Interviewer: A tryptophan in a hydrophobic patch, next to a cluster of aspartates, marks this site. The target is a HAD domain-containing protein from Chitinibacteraceae: MDPKSSIFIYLDFDGVLHQDGEPAIDENGRLCKNPNLFCWLDDLQHVLNDFEDVRIIVSSDWRRLFEDETLIRLLGNVGSRFSGVVECTNSERYVEILQDASNRKIIYWLAIDDHESIEVAAPSDERLIFCRPDKGIGELAKQEELKQKIRALQKKIQSP

The starting design is a 64-residue minibinder: MKFEEVRGYAPDIAEALMQPEKLTRSERRFLMAIWTILQNNIPLTLDEEDEREFKRILRRVLGQ

Structure prediction before any mutation:
């Protein structure tokens, strides 16, 4: 895949594919399961089904905790789009993504994230899709925004 | 640090997350990711660098 002509999505997990659960331990000392883990993954898959050439780079903190093979499995049917992880640095999320895109020479990319640095920058950077952490990509307006932005990038690729 | 050892820290992780004013946003996101993974029984391993950061955060927040 030619990174100069491909569309990449920098994908966060927490606050995008699910909301955070409350830290809770039951009366038997066991962790209360988050029944909504990855509950919005199917929404992302639905959006992306119309776009075969869209790839994913994982920007989530989960990238610190798992090897690529595990991240691919966690992403289910979207995992075939996996193209790597953002290198961990001491920078804020937005800067990490900018550095990764520059290092990979990626021209056409979007970021889907609930991080504060993305929220602050999104009004000035059309590549950023800020998610509310309690709705993530499950929010229909964000799904539509993603579709429209992918289509806009496809037009740029066809008519550079 | 292997999954069972990280799991043994679950009460400390929960206690630290209940004190968000003592955490930077980056620290909170790191602990919350670990918590979320643990509560769904997804095996994780912390490498040496992440183990040091994990223990540093918990010691600072919990006064250990």
């Amino acid at each position: 895949m030619d990174p100069k002509s491909s569309i990449f999505i920098y994908l966060d997990f927490d606050g995008v594919l699910h909301q955070d659960g409350e830290p809770a331990i039951d009366e038997n000392g066991r962790l209360c399961k988050n029944p909504n883990l990855f509950c919005w993954l199917d929404d992302l898959q639905h959006v992306l089904n119309d776009f075969e050439d869209v790839r994913i780079i994982v920007s989530s903190d989960w990238r610190r905790l798992f090897e690529d093979e595990t991240l691919i499995r966690l992403l289910g049917n979207v995992g075939s789009r996996f193209s790597g992880v953002v290198e961990c640095t001491n920078s804020e999320r937005y800067v990490e993504i900018l550095q990764d895109a520059s290092n990979r020479k990626i021209i056409y990319w979007l970021a889907i994230d609930d991080h504060e640095s993305i929220e602050v920058a999104a009004p000035s950077d059309e590549r950023l899709i800020f998610c509310r952490p309690d709705k993530g990509i499950g929010e229909l307006a964000k799904q539509e925004e993603l579709k429209q932005k992918i289509r806009a990038l496809q037009k740029k690729i066809q008519s550079p | 640090m292997k999954f069972e050892e990280v799991r043994g820290y679950a009460p400390d992780i929960a206690e630290a997350l209940m004190q968000p004013e003592k955490l930077t946003r980056s620290e909170r996101r790191f602990l919350m990711a670990i918590w979320t993974i643990l509560q769904n029984n997804i095996p994780l391993t912390l490498d040496e660098e992440d183990e040091r950061e994990f223990k540093r955060i918990l010691r600072r927040v919990l006064g250990q």

How do they meet?

Designer: Mostly through the binder's second helix, which runs from the target's acidic Asp114 to its hydrophobic Trp62, Leu65 and Phe66. Every structure and outcome here is computed, with a prediction of the interface judging each mutant in place of an assay.

Interviewer: If the binder carries A14W and Q39I, does predicted binding get stronger?

Designer: No, it weakens sharply, and no reliable pose emerges. The binder's Gln39 hydrogen-bonds to the backbone of target Cys32, which isoleucine's side chain cannot do. Tryptophan also adds bulk where Ala14 only grazes target Pro23. Either could be responsible.

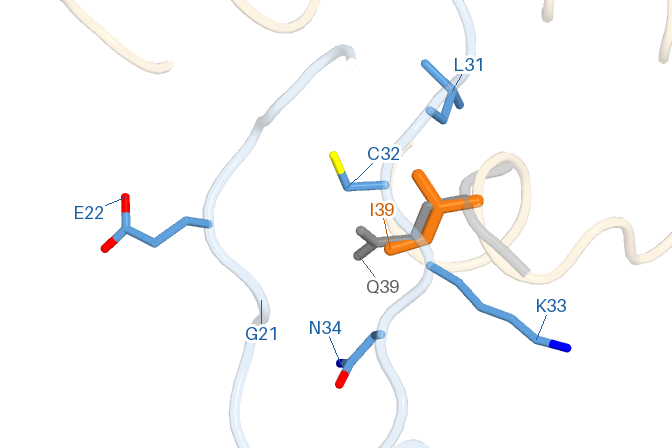
Q39I laid onto the earlier pose near target Leu31, Cys32 and Asn34, with the old side chain gray, the new one orange and target residues blue. The close-ups each come from a single predicted structure, whose polar contacts are dashed; some don't hold up in repeat predictions, and the text doesn't count them.

Interviewer: Should R29H with N40Q be considered a gain-of-binding mutant?

Designer: No, it loses heavily in the prediction and has no dependable pose. The binder's Arg29 forms a salt bridge with target Asp114, and histidine is shorter and mostly neutral. Lengthening Asn40 may also upset its bond to the backbone of target Asn34.

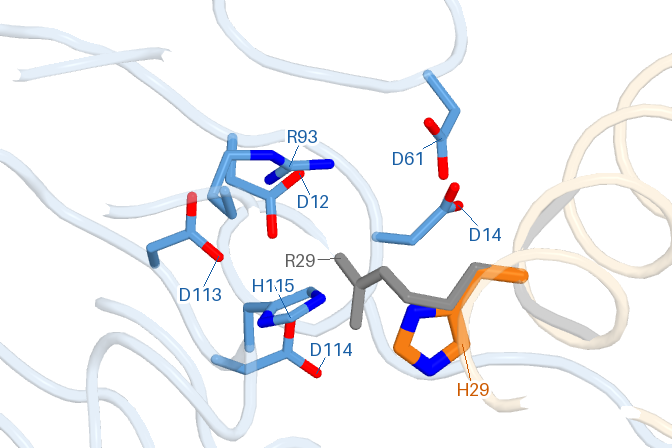
R29H laid onto the earlier pose near target Asp12, Asp114 and His115.

Interviewer: What's the likely effect of F30I, W35L, L38S and Q39N?

Designer: Likely a large loss in binding, with placement uncertain. The binder's Trp35 covers target Pro23, Ala24, Ile25 and Leu31, a broad surface for leucine to fill. Asparagine may fall short of Gln39's backbone partner, though the four swaps cannot be separated.

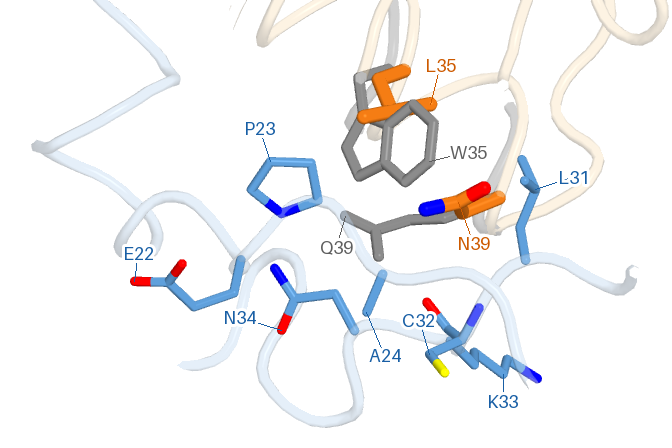
Q39N and W35L laid onto the earlier pose near target Pro23, Leu31 and Cys32.

Interviewer: So if I introduce I37V and L38Q, does predicted binding go down?

Designer: Yes, steeply, and the pose becomes unreliable. The binder's Ile37 rests against target Trp62, Leu65 and Phe66, while Leu38 just brushes target Leu31. Both swaps reduce hydrophobic character, but the contacts don't explain so large a fall.

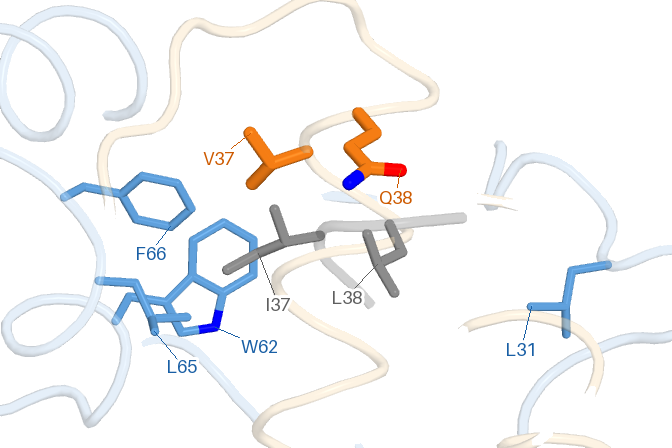
I37V and L38Q near target Leu31, Trp62, Leu65 and Phe66.

Interviewer: Would L17N, R25E, F30Y and A33S strengthen predicted binding?

Designer: No, it weakens greatly, leaving no trustworthy pose. R25E puts a negative charge beside target Glu116, and L17N makes a contact with target Pro23 polar. Both are plausible costs, as are the hydroxyls added at binder positions 30 and 33.

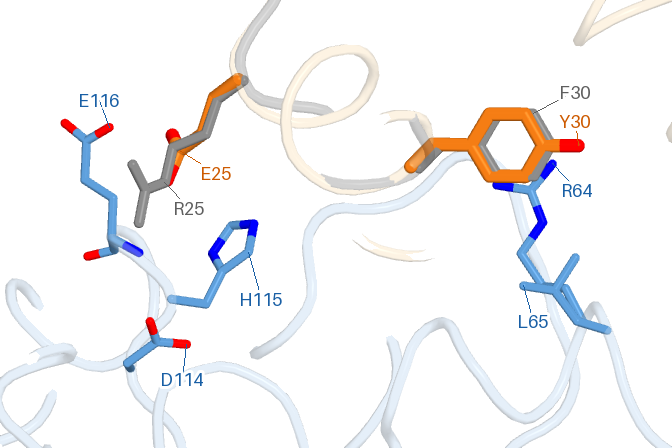
R25E and F30Y laid onto the earlier pose near target Arg64 and Glu116.

Interviewer: Do F30I, I34V, L38N and E53L count as a gain?

Designer: No, the predicted loss is large and the placement unresolved. The binder's Phe30 lies against target Arg64, and Ile34 against target Leu65. Removing the ring and trimming its neighbour may loosen that packing. The other two positions have little contact.

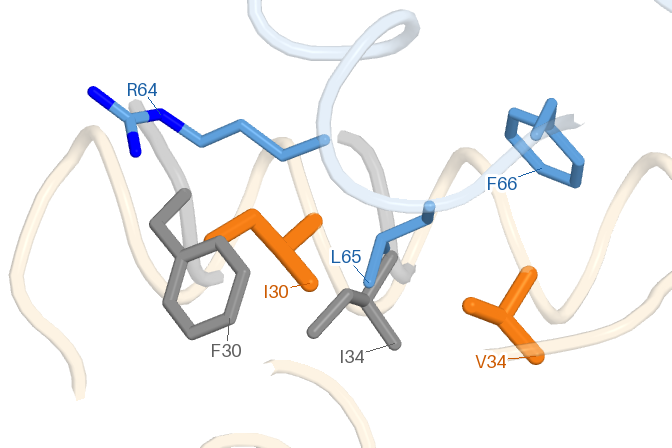
F30I and I34V near target Arg64, Leu65 and Phe66.

Interviewer: What should I expect from P11E and A33Q?

Designer: Likely a major loss, without a settled pose. The binder's Ala33 sits just off target Asp14, Asp61, Trp62 and Leu65, so glutamine may not fit. P11E also puts a charge where proline meets target Ile25.

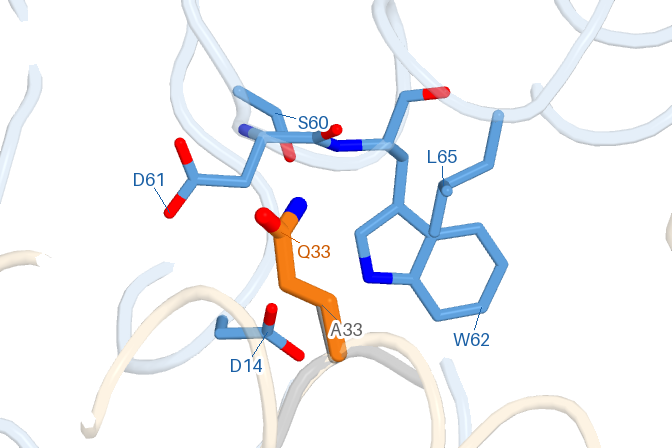
A33Q laid onto the earlier pose near target Asp14, Asp61 and Trp62.

Interviewer: With R29Y and T45V, does predicted binding drop?

Designer: Yes, a long way, and no convincing pose remains. Tyrosine cannot replace the binder's salt bridge to target Asp114. That seems the likelier cause, since binder Thr45 only skims target Leu65.

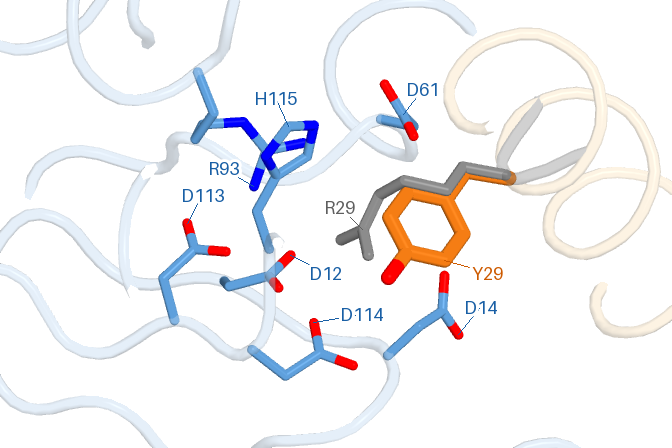
R29Y laid onto the earlier pose near target Asp12, Asp114 and His115.

Interviewer: If the binder carries R29N and D50E, is it predicted to bind more strongly?

Designer: No, far more weakly, with no firm placement. The binder again loses its positive charge facing target Asp114. Glutamate keeps the charge that pairs binder position 50 with target Arg64, although its extra length could matter.

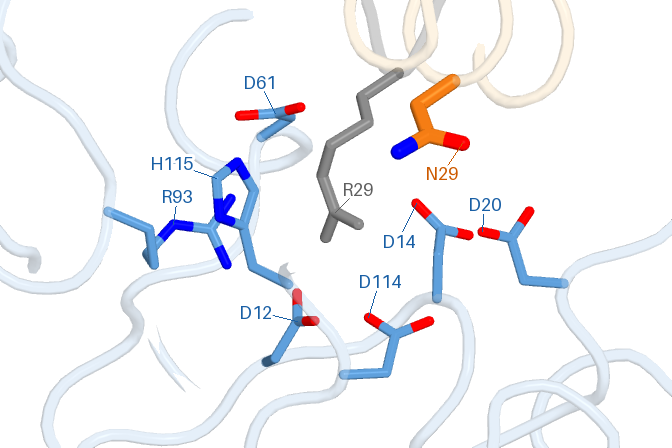
R29N near target Asp12, Asp14 and Asp114.

Interviewer: Is F30D with M32I a gain-of-binding mutant?

Designer: No, it loses a great deal of predicted binding, and its pose is uncertain. Aspartate might pair with target Arg64, but it gives up the binder's aromatic packing and lies near target Asp61. Isoleucine may also fit poorly where binder Met32 meets target Asp20.

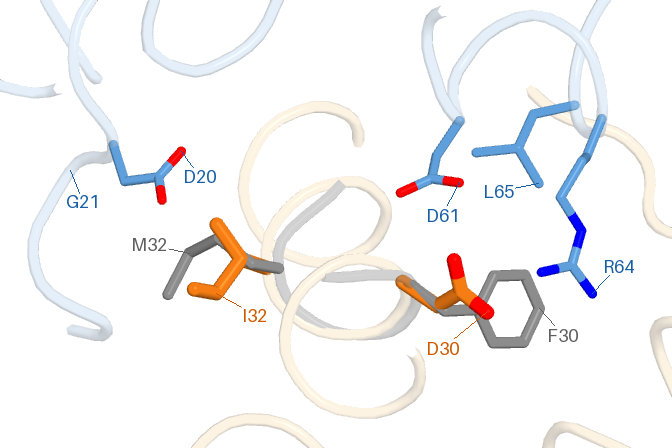
M32I and F30D laid onto the earlier pose near target Asp20, Asp61 and Arg64.

Interviewer: What's the likely effect of I42E and L44M?

Designer: Likely a loss, milder than the earlier ones, though still without a reliable pose. Both binder loop residues touch target Phe66, and Ile42 also reaches Trp62. A carboxylate probably suits that aromatic patch poorly.

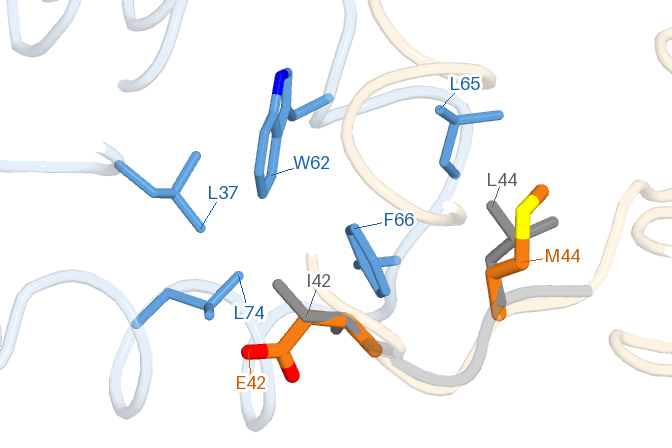
I42E and L44M laid onto the earlier pose near target Trp62 and Phe66.

Interviewer: If I introduce R25S and F30W, does predicted binding go down?

Designer: No, it goes up, and this mutant becomes the current lead. The binder's Ser25 hydrogen-bonds to target Glu116, where arginine only packed. Trp30 keeps a ring against target Arg64, and binder Trp35 gains a bond to the backbone of target Glu22. Neither swap can take sole credit.

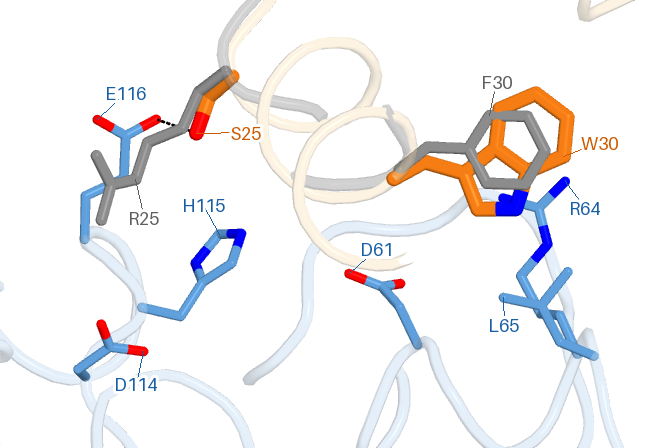
F30W and R25S near target Arg64, His115 and Glu116.

Interviewer: Would adding R29K and I37P make predicted binding stronger?

Designer: Yes, much stronger, so both carry forward into the current lead. The binder's Lys29 keeps the bridge to target Asp114, adds one to Asp12 and bonds to the Asp14 backbone. Its compact charged tip seems to suit this cluster, despite target Arg93 nearby.

Proline is risky within a helix, yet binder Pro37 still meets target Trp62 and Phe66, giving up Leu65. Binder Gln39 also gains a bond to the backbone of target Glu22. How the gain divides between the swaps is unknown.

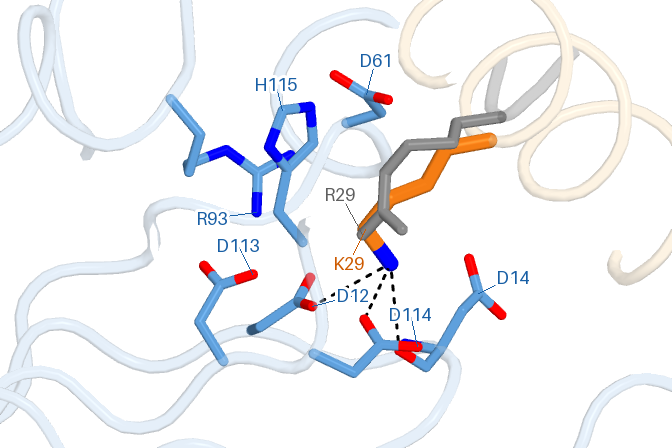
R29K near target Asp12, Asp14, Arg93 and Asp114.

Interviewer: Should A14M, A33P, I34V and P37F be considered a gain?

Designer: No, predicted binding falls far below the current lead, with no secure pose. Proline at binder position 33 could distort the helix, and phenylalanine at 37 could crowd target Trp62 and Phe66. The other swaps alter packing against target Pro23 and Leu65.

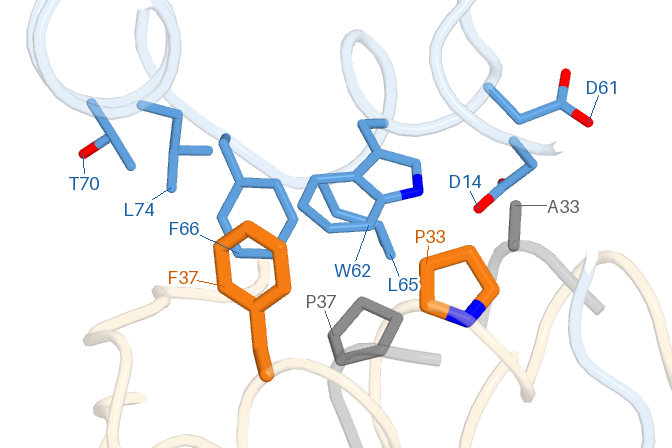
P37F and A33P near target Asp61, Trp62 and Phe66.

Interviewer: What's the likely result of N40R and P43L?

Designer: Likely a heavy loss, with the binder's position in doubt. Its Asn40 bonds to the backbone of target Asn34 and nestles against Leu37, where arginine may be too long. Binder Pro43 hardly meets the target, but could shape the loop.

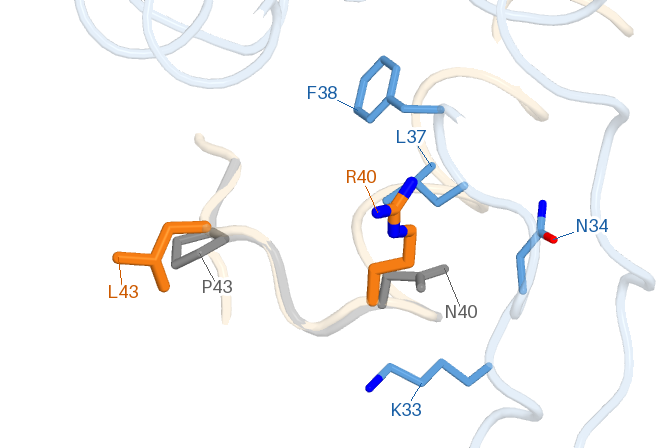
N40R and P43L laid onto the earlier pose near target Lys33, Asn34 and Leu37.

Interviewer: Does predicted binding go down with A33R and P37K?

Designer: Yes, drastically, and no credible pose appears. The target's aspartates might attract arginine, but binder position 33 seems to have little room. Lysine at 37 also brings a charge against target Trp62 and Phe66.

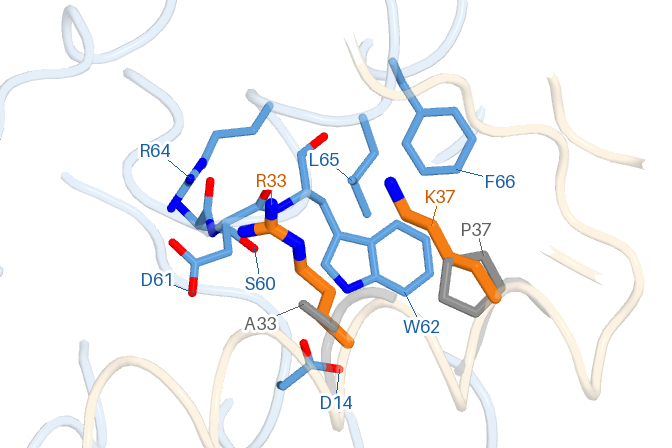
A33R and P37K laid onto the earlier pose near target Asp61, Trp62 and Phe66.

Interviewer: If the binder carries W30F, M32T, E49R and D50S, does predicted binding strengthen?

Designer: Yes, it does, and all four enter the current lead. The binder's restored Phe30 packs against target Asp61 and Arg64, as tryptophan did. Thr32 touches target Asp14 as well as Asp20, and Arg49 bonds to target Asn90, where glutamate had no steady partner.

Binder Ser50 trades the salt bridge with target Arg64 for a hydrogen bond, while binder Glu53 takes up the bridge. Binder Thr36 gains a bond to target Asp14, though Ile42 leaves target Trp62. The benefit belongs to the set.

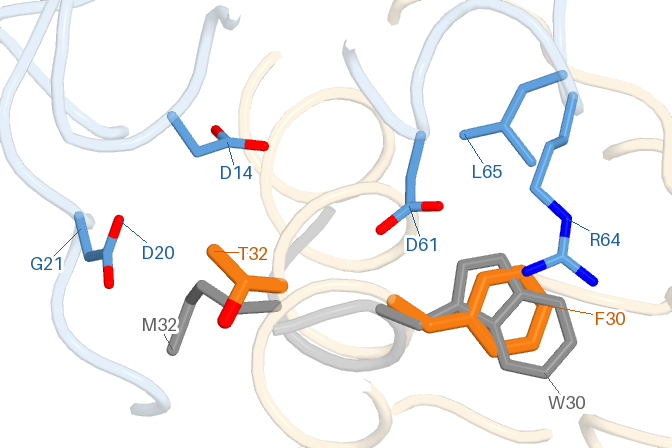
W30F and M32T near target Asp14, Asp20, Asp61 and Arg64.

Interviewer: Is K29H, T32N, P37Q and Q39L a gain-of-binding combination?

Designer: No, it suffers a large predicted loss and lacks a dependable pose. The binder gives up the lysine bridging target Asp12 and Asp114, and the glutamine bonding to the backbones of target Glu22 and Cys32. It also turns polar against target Trp62. Any of these could contribute.

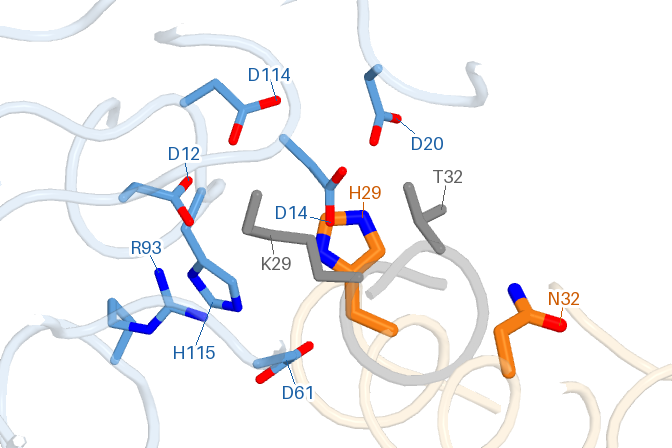
K29H and T32N near target Asp12, Asp14, Asp20 and Asp114.

Interviewer: What's the likely effect of S25R, K29R, Q39V and R49E?

Designer: Likely a large loss, although the binder still docks. Its Arg29 bridges target Asp114 and Glu116 but misses Asp12 and Asp14. Val39 keeps some packing without the backbone bonds, Arg25 merely rests against target Glu116, and Glu49 loses target Asn90. Together, those lost polar contacts plausibly explain the fall.

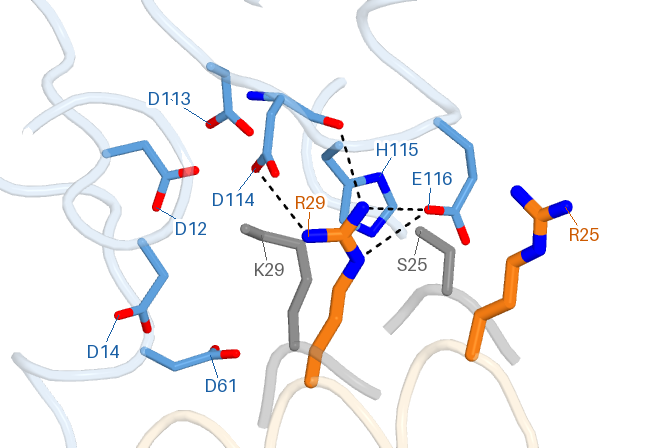
K29R and S25R near target Asp12, Asp114 and Glu116.

Interviewer: Which design comes out best overall?

Designer: The one carrying R25S, R29K, M32T, I37P, E49R and D50S, with a confidently modelled interface and far better predicted binding than the start: MKFEEVRGYAPDIAEALMQPEKLTSSERKFLTAIWTPLQNNIPLTLDERSEREFKRILRRVLGQ

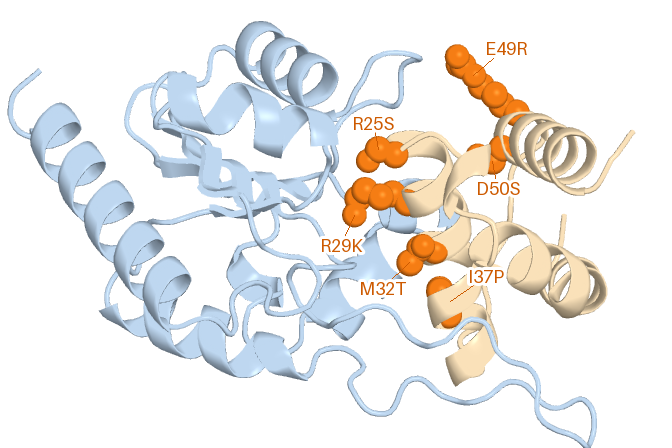
The final complex, with the target pale blue, the binder pale orange and side chains that differ from the start as orange spheres.

Interviewer: So what does this target want from a binder?

Designer: The predictions favor a positive charge at binder position 29, with lysine reaching both target Asp12 and Asp114. They favor Trp35 over target Pro23 and Leu31, and Gln39 bonding to the target backbone, with Asn40 beside it. Binder Pro37, Ile34, Ile42 and Leu44 supply nonpolar cover for the target's Trp62, Leu65 and Phe66.

Target Arg64 suits phenylalanine or tryptophan at binder position 30, with polar partners at 50 and 53. The best design also has Ser25 by target Glu116, Thr32 and Thr36 by Asp14, and Arg49 by Asn90.

The predictions argue against removing the charge at binder position 29, enlarging Ala33, replacing Gln39 or putting charges against the aromatic patch. Every mutant combines swaps, so each of these preferences remains an inference.